A binder for this site on the chi subunit of gammaproteobacterial DNA polymerase III had to solve two chemical problems at once. It had to cover exposed aromatic and proline rings, and it had to accommodate the charged side chains and polar backbone groups lying among them.

Target sequence: MVSVNFYILPDDQISSLQQYACKIAEKNWLSGKRVLIQTDSEGASRQLDELLWNVRKDSFIPHGIATLEAPDRQQPILLSHQKVTDTDFQHIINLSSRTSDINTQPDTTEPAAQNSPLNELVIDELLNQNEQRKQTGRLHYKIYRDLGYTLQHHTLESIHD

Starting minibinder, 89 residues: MKIFEYFTKEEKKKVQKVLGDPFYKALLTGNFDSLLENFKDKFGGVIEPLVEFLKKKGKKKLTEKDIKELKKYFKKIFRYAEKREKEER

This is the structural model for those sequences.
């Protein structure tokens, strides 16, 4: 079963989206889940990498960038601007402006949720007030709906909840 | 145990690369013997002084001397890991 949550942030700042992504990535990792954060570019992945190192003075949030060496590739939170073949994610956070590669490949024989210990995949689509990102969100909504996924919307007043 | 406020970002990156998630979970739970289970085969006896140090200190606040000692144990582990990586190449 695949559930999709659309989180709609109240501003148009990429920094707010990135901060919220780090917050939900940490929460889900702490609950025992392996987390994928999908990004649009290597640069976006490196920005999130830096944020995850600096969440709090005492924080240590294990993460890696998928295009790097095997130690990074094995981390419980993975950042990627490219398609990932790993099948053990329970949580996906999509910051990508592209259609999700996981959900648009008909040749994929084993969706990421098929062997999930939680028997469920959760996709968090992060949107804000930027018009281009809203349009991307509407496209993603249609694709997930056509796949038969369960869809929900969450309008946020603040990222600090 | 909150040790990471005494570490630079570069030191944290090294800890993640070499020890990763199992080390963080040991700190959260206080189950420091799990480090022996996860790492003894990989690091041999180099991991044992770190485990003994963590068990001895428990939840106690670390002194500046304690932090220096802790970092010495990490350095030995990192050197051992680097040496093993070169031999496998």
């Amino acid at each position: 079963m695949v559930s999709v949550n659309f989180y709609i942030l109240p501003d148009d700042q990429i920094s707010s989206l990135q901060q919220y992504a780090c917050k939900i990535a940490e929460k889900n990792w702490l609950s025992g889940k392996r987390v994928l954060i999908q990004t649009d570019s290597e640069g976006a992945s490196r920005q999130l990498d830096e944020l995850l190192w600096n969440v709090r003075k005492d924080s240590f949030i294990p993460h890696g960038i998928a295009t790097l060496e095997a130690p990074d590739r094995q981390q419980p939170i993975l950042l990627s601007h490219q398609k990932v073949t790993d099948t053990d994610f329970q949580h996906i956070i999509n910051l990508s402006s592209r259609t999700s590669d996981i959900n648009t490949q008909p040749d994929t024989t084993e969706p990421a949720a098929q062997n999930s210990p939680l028997n469920e995949l959760v996709i968090d689509e992060l949107l804000n007030q930027n018009e281009q990102r809203k349009q991307t969100g509407r496209l993603h909504y249609k694709i997930y709906r056509d796949l038969g996924y369960t869809l929900q919307h969450h309008t946020l007043e603040s990222i600090h909840d | 145990m909150k040790i990471f406020e005494y570490f630079t970002k570069e030191e944290k990156k090294k800890v993640q690369k070499v020890l990763g998630d199992p080390f963080y979970k040991a700190l959260l739970t206080g189950n420091f013997d799990s480090l022996l289970e996860n790492f003894k085969d990989k690091f041999g006896g180099v991991i044992e002084p770190l485990v003994e140090f963590l068990k001895k200190k428990g939840k106690k606040k670390l002194t500046e001397k304690d932090i220096k000692e802790l970092k010495k144990y990490f350095k030995k582990i990192f050197r051992y890991a680097e040496k093993r990586e070169k031999e496998e190449r």

The binder initially met the target with a loop and two helices. Its loop lay against target K57, D58 and F60, its first helix ran across target W53 and F60 toward P71, and its second helix reached target W29. All structures described here, and every gain, loss or lack of change in binding, came from computation rather than measurement.

## Variant 1: K17N/Y24M

Binder K17, in the first helix, rested against target P71, while Y24, in the second, touched target W29 and F60. Replacing both improved predicted binding, and this variant became the running best.

N17 stayed against P71, and M24 reached target P62 as well as both aromatic rings. Elsewhere, binder K13 gained a salt bridge to target D72, Q16 a backbone hydrogen bond to target Q75, and L28 a contact with W29. Flexible methionine may have fitted the hydrophobic patch better, but neither replacement was tested alone.

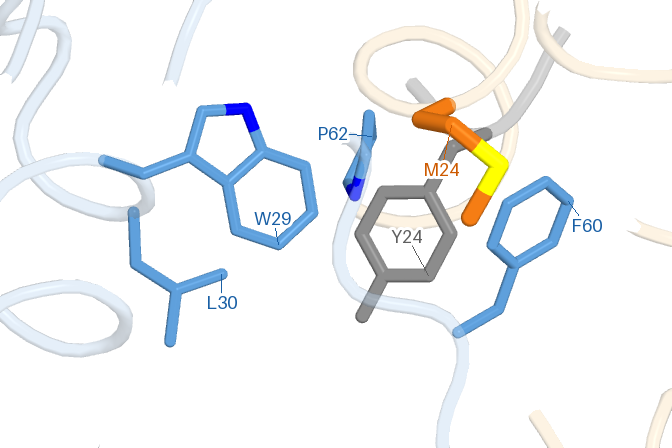
Y24M beside target W29, L30, F60 and P62, with the old side chain gray, the new one orange and target residues blue. Throughout, dashed lines are the polar contacts of just the one model drawn; the description keeps to bonds found in a majority of the models.

## Variant 2: E5R/D21S

In the binder's loop, E5 touched target K57 and D58. In its second helix, D21 hydrogen-bonded to target W29 and lay against P76. With both replaced, predicted binding was essentially unchanged, and the running best stood.

R5 kept only D58, and S21 only P76. The lost contacts seemed dispensable, unless the two replacements had offsetting effects.

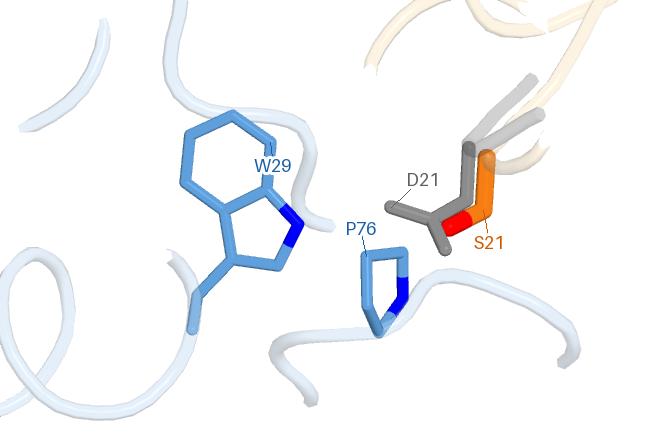
D21S with target W29 and P76.

## Variant 3: K12Q/Q16E

Both of these first-helix residues lay across target W53 and F60. Binder K12 also hydrogen-bonded to the target backbone at S59, while Q16 bonded to it at H63 and contacted P62 and Q75. Predicted affinity decreased sharply, and the pair was discarded.

The variant could not be placed reliably on the target. Glutamine may have been too short to replace lysine, and glutamate cannot donate hydrogen bonds as glutamine's amide does. Either replacement could have caused the loss.

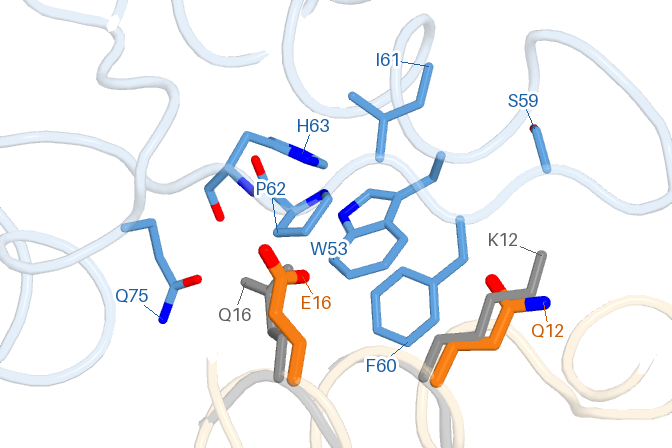
K12Q/Q16E laid onto the earlier design's pose, with target W53, S59, F60, P62, H63 and Q75.

## Variant 4: F4L/K12V

Binder F4, in the loop, touched target F60, a ring that K12 also contacted along with W53 and the S59 backbone. Two aliphatic replacements were predicted to impair binding, and neither was kept.

L4 only grazed F60, and V12 kept both aromatic contacts but could not form the hydrogen bond. Other contacts shifted too: binder V15 lost F60 and Q16 lost W53, though Q16 gained target P76. Poorer coverage of the rings and the missing bond were both plausible causes.

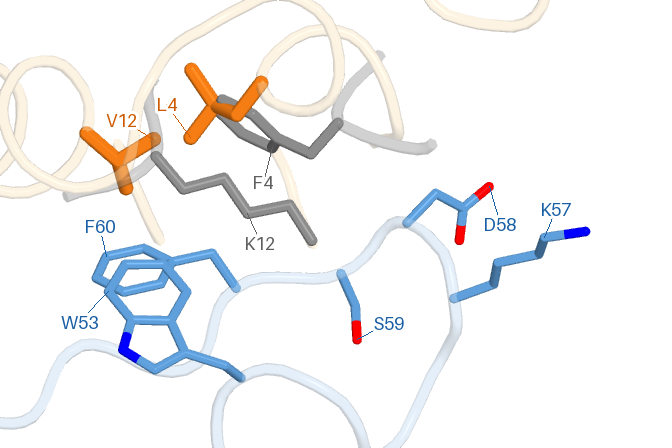
F4L/K12V with target W53, K57, D58, S59 and F60.

## Variant 5: N17F

Binder N17 touched only target P71. With phenylalanine in its place, predicted affinity was lower, so asparagine stayed.

No trustworthy bound arrangement emerged. Aromatic rings often stack well on proline, but this one may have been too bulky for the position.

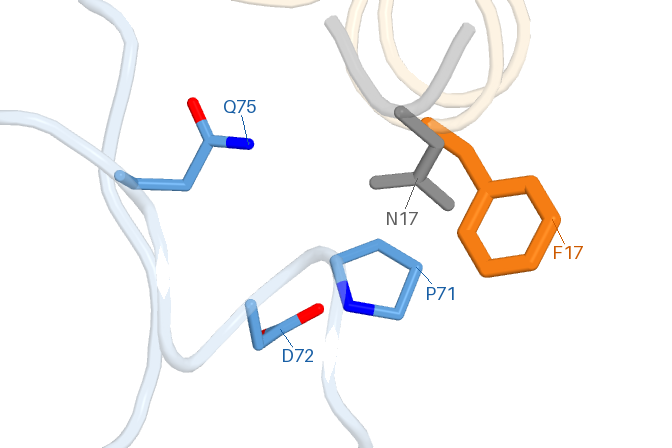
N17F with target P71, D72 and Q75.

## Variant 6: D21Y

Tyrosine replaced binder D21, which hydrogen-bonded to target W29 and touched P76. The replacement was predicted to be harmless but offered no advantage, and it was not carried forward.

Y21 kept the P76 contact without the hydrogen bond, and the salt bridge from binder K13 to target D72 also disappeared. As with serine, the result suggested that position 21 did not need its bond to W29.

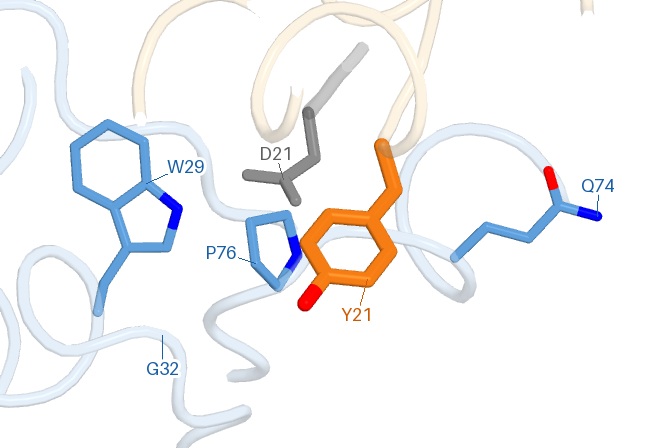
D21Y with target W29, G32, Q74 and P76.

## Variant 7: K13Y

In the first helix, binder K13 lay against target W53 and paired with the charge of D72. Tyrosine left predicted affinity about the same, and the running best kept its lysine.

Y13 touched both target residues and hydrogen-bonded to D72. A neutral side chain could apparently stand in for the charged one when it reached the same partners.

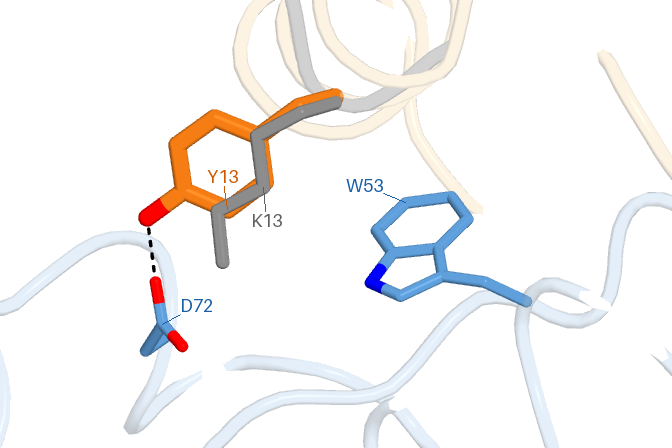
K13Y with target W53 and D72.

## Variant 8: N17L

Binder N17, beside target P71, was exchanged for leucine, which is similar in shape but nonpolar. Predicted binding was reduced, and the variant was set aside.

L17 still touched P71, but binder Q16 lost its backbone hydrogen bond to target Q75, and E5 lost target K57. Leucine may have disturbed the seating of the neighboring Q16 without adding useful packing.

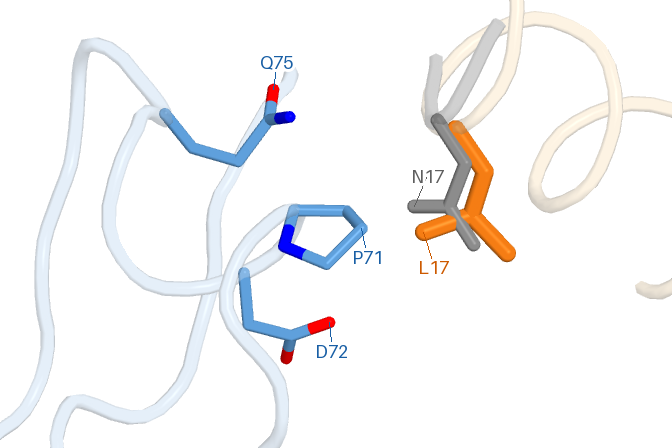
N17L with target P71, D72 and Q75.

## Variant 9: K9Q

Early in the first helix, binder K9 formed a salt bridge with target E50 and leaned on W53. Predicted affinity increased with glutamine, and K9Q joined K17N/Y24M in the running best.

Q9 kept W53, gave up the salt bridge and gained nothing new, so the contacts did not explain the improvement. Exposed salt bridges often contribute little, because water already solvates both charges well.

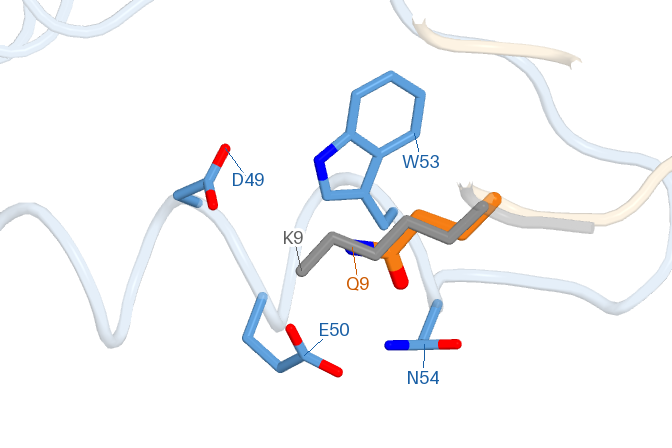
K9Q with target D49, E50, W53 and N54.

## Variant 10: N17R

Arginine put a long, positive side chain where binder N17 met target P71. This was predicted to be harmful, and N17 was retained.

R17 still touched P71 but formed no salt bridge. Binder K13 lost its bridge to target D72, and K25 lost target W29. As with phenylalanine and leucine, a side chain larger than asparagine may have nudged the binder out of position.

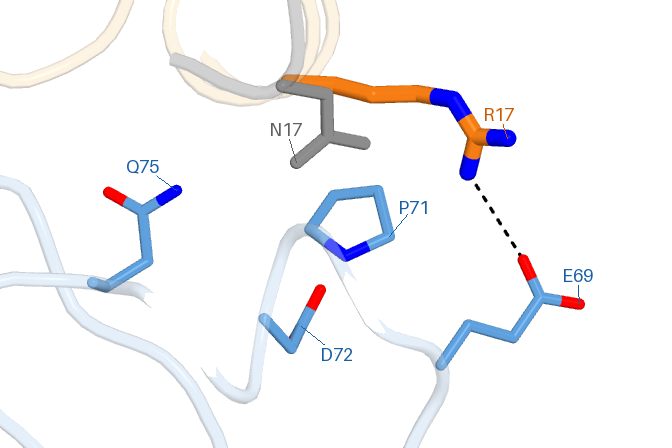
N17R with target E69, P71, D72 and Q75.

## Variant 11: K12I

Binder K12, which spanned target W53 and F60 and bonded to the S59 backbone, was now replaced on its own. Predicted affinity was far lower with isoleucine, which was rejected.

The modelled complex was too uncertain for its contacts to be read, but the single replacement isolated the importance of position 12. Lysine probably suited it by combining a long hydrocarbon stem for the rings with a hydrogen-bond donor at the tip.

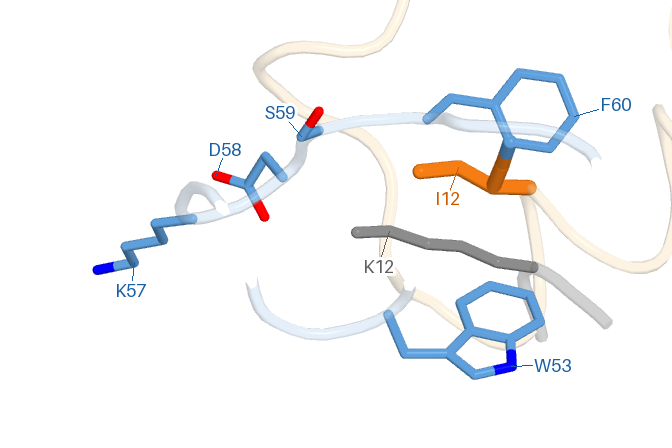
K12I with target W53, K57, D58, S59 and F60.

## Variant 12: K25Y

In the second helix, binder K25 rested on target W29. Introducing tyrosine reduced predicted binding, leaving the running best as it was.

Y25 made only glancing contact with target W29 and G32, and binder L28 lost W29. The rigid ring seemed to cover the tryptophan less well than the flexible lysine had.

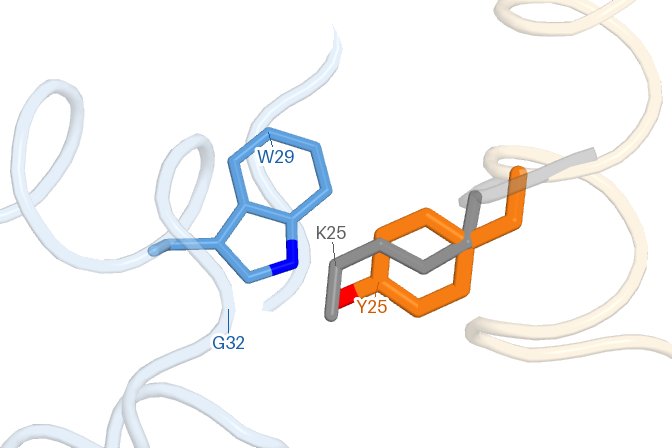
K25Y with target W29 and G32.

## Variant 13: K12N/K13R

These adjacent binder lysines shared target W53, with K12 also reaching S59 and F60, and K13 reaching D72. The double replacement was predicted to impair binding severely and was dropped.

There was no dependable structure to inspect. Arginine preserved the charge at position 13, whereas asparagine shortened position 12. Given the other results at 12, K12N was the likelier cause, although K13R was never tested alone.

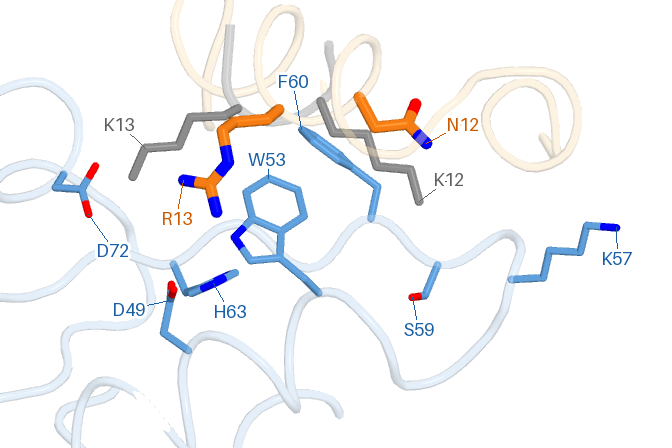
K12N/K13R with target residues including W53, S59, F60 and D72.

## Variant 14: K25I

Isoleucine offered a branched, nonpolar alternative to binder K25 against target W29. Predicted affinity decreased, so lysine remained.

I25 still touched W29, leaving no lost contact to account for the decrease. Both replacements at this position removed a positive charge and a flexible chain, and either feature might have mattered.

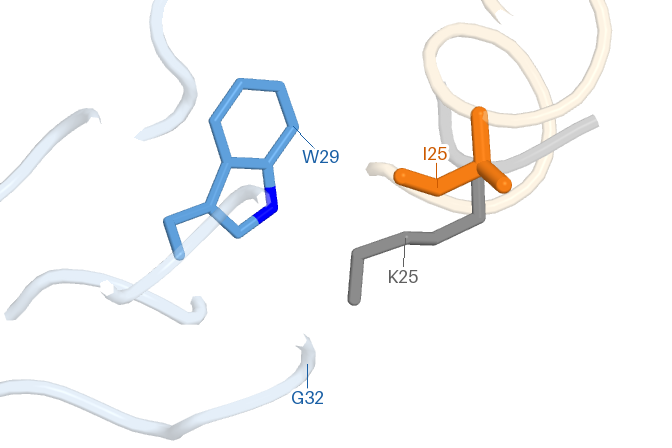
K25I with target W29 and G32.

## Variant 15: F4W

Binder F4 touched only target F60 from its place in the loop. Tryptophan was predicted to improve binding greatly, and it entered the running best.

W4 kept F60 and also lay against target D58. The larger indole probably covered more of this target loop, a reading consistent with the weak contact made by the smaller leucine in F4L/K12V.

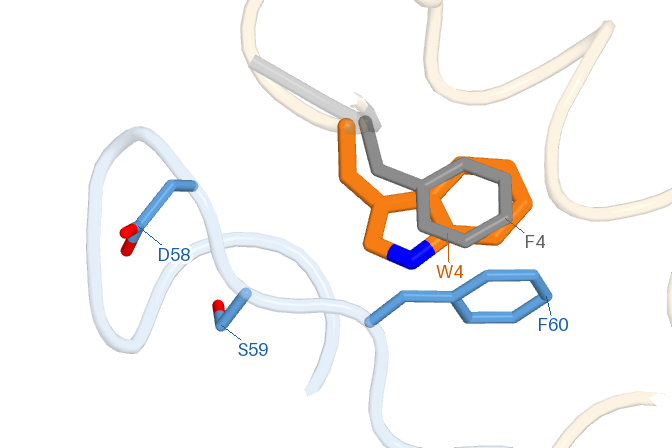
F4W with target D58, S59 and F60.

## Variant 16: K13H

Histidine replaced binder K13, which linked target W53 and D72. Predicted binding was reduced, and the replacement was not kept.

H13 touched W53 alone. Lysine and tyrosine had both reached D72, so histidine may have been too short. That explanation remained tentative, since D21Y had lost the same salt bridge at no predicted cost.

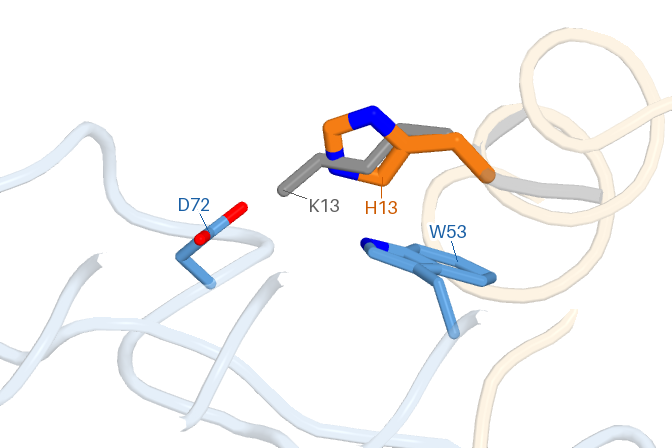
K13H with target W53 and D72.

## What the predictions favored

The best design carried F4W/K9Q/K17N/Y24M. Its predicted binding was greatly improved over the start, and its interface was modelled with confidence.

Final sequence: MKIWEYFTQEEKKKVQNVLGDPFMKALLTGNFDSLLENFKDKFGGVIEPLVEFLKKKGKKKLTEKDIKELKKYFKKIFRYAEKREKEER

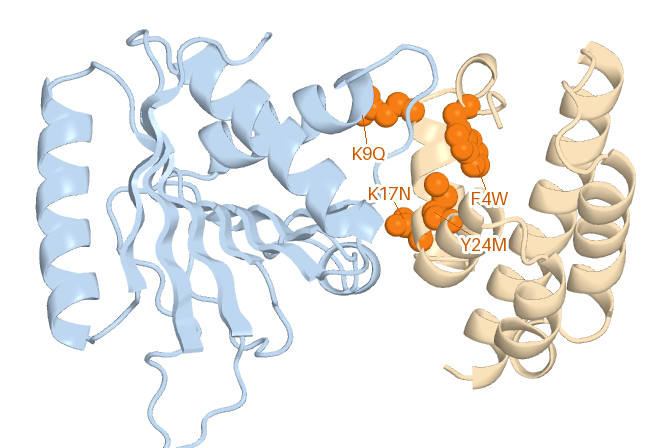
The whole final complex, with the target pale blue, the binder pale orange and side chains that differ from the start as orange spheres.

The predictions favored a binder that covered target W29, W53 and F60 while hydrogen-bonding to the nearby backbone. In the binder's loop, that meant a large aromatic residue, tryptophan, at position 4. In the first helix, K12 and Q16 each combined ring packing with a bond to the target backbone, although only K12 was tested alone. In the second helix, M24, K25 and L28 gathered around W29, with lysine preferred over tyrosine or isoleucine at 25.

Around this core, the predictions favored neutral glutamine over lysine at binder position 9, small polar asparagine at 17, and lysine or tyrosine at 13, both long enough to reach target D72. Positions 5 and 21 appeared tolerant. The changes to avoid were shortening K12, putting a bulkier residue in place of N17, and assuming that a more hydrophobic side chain would help simply because a target ring lay nearby.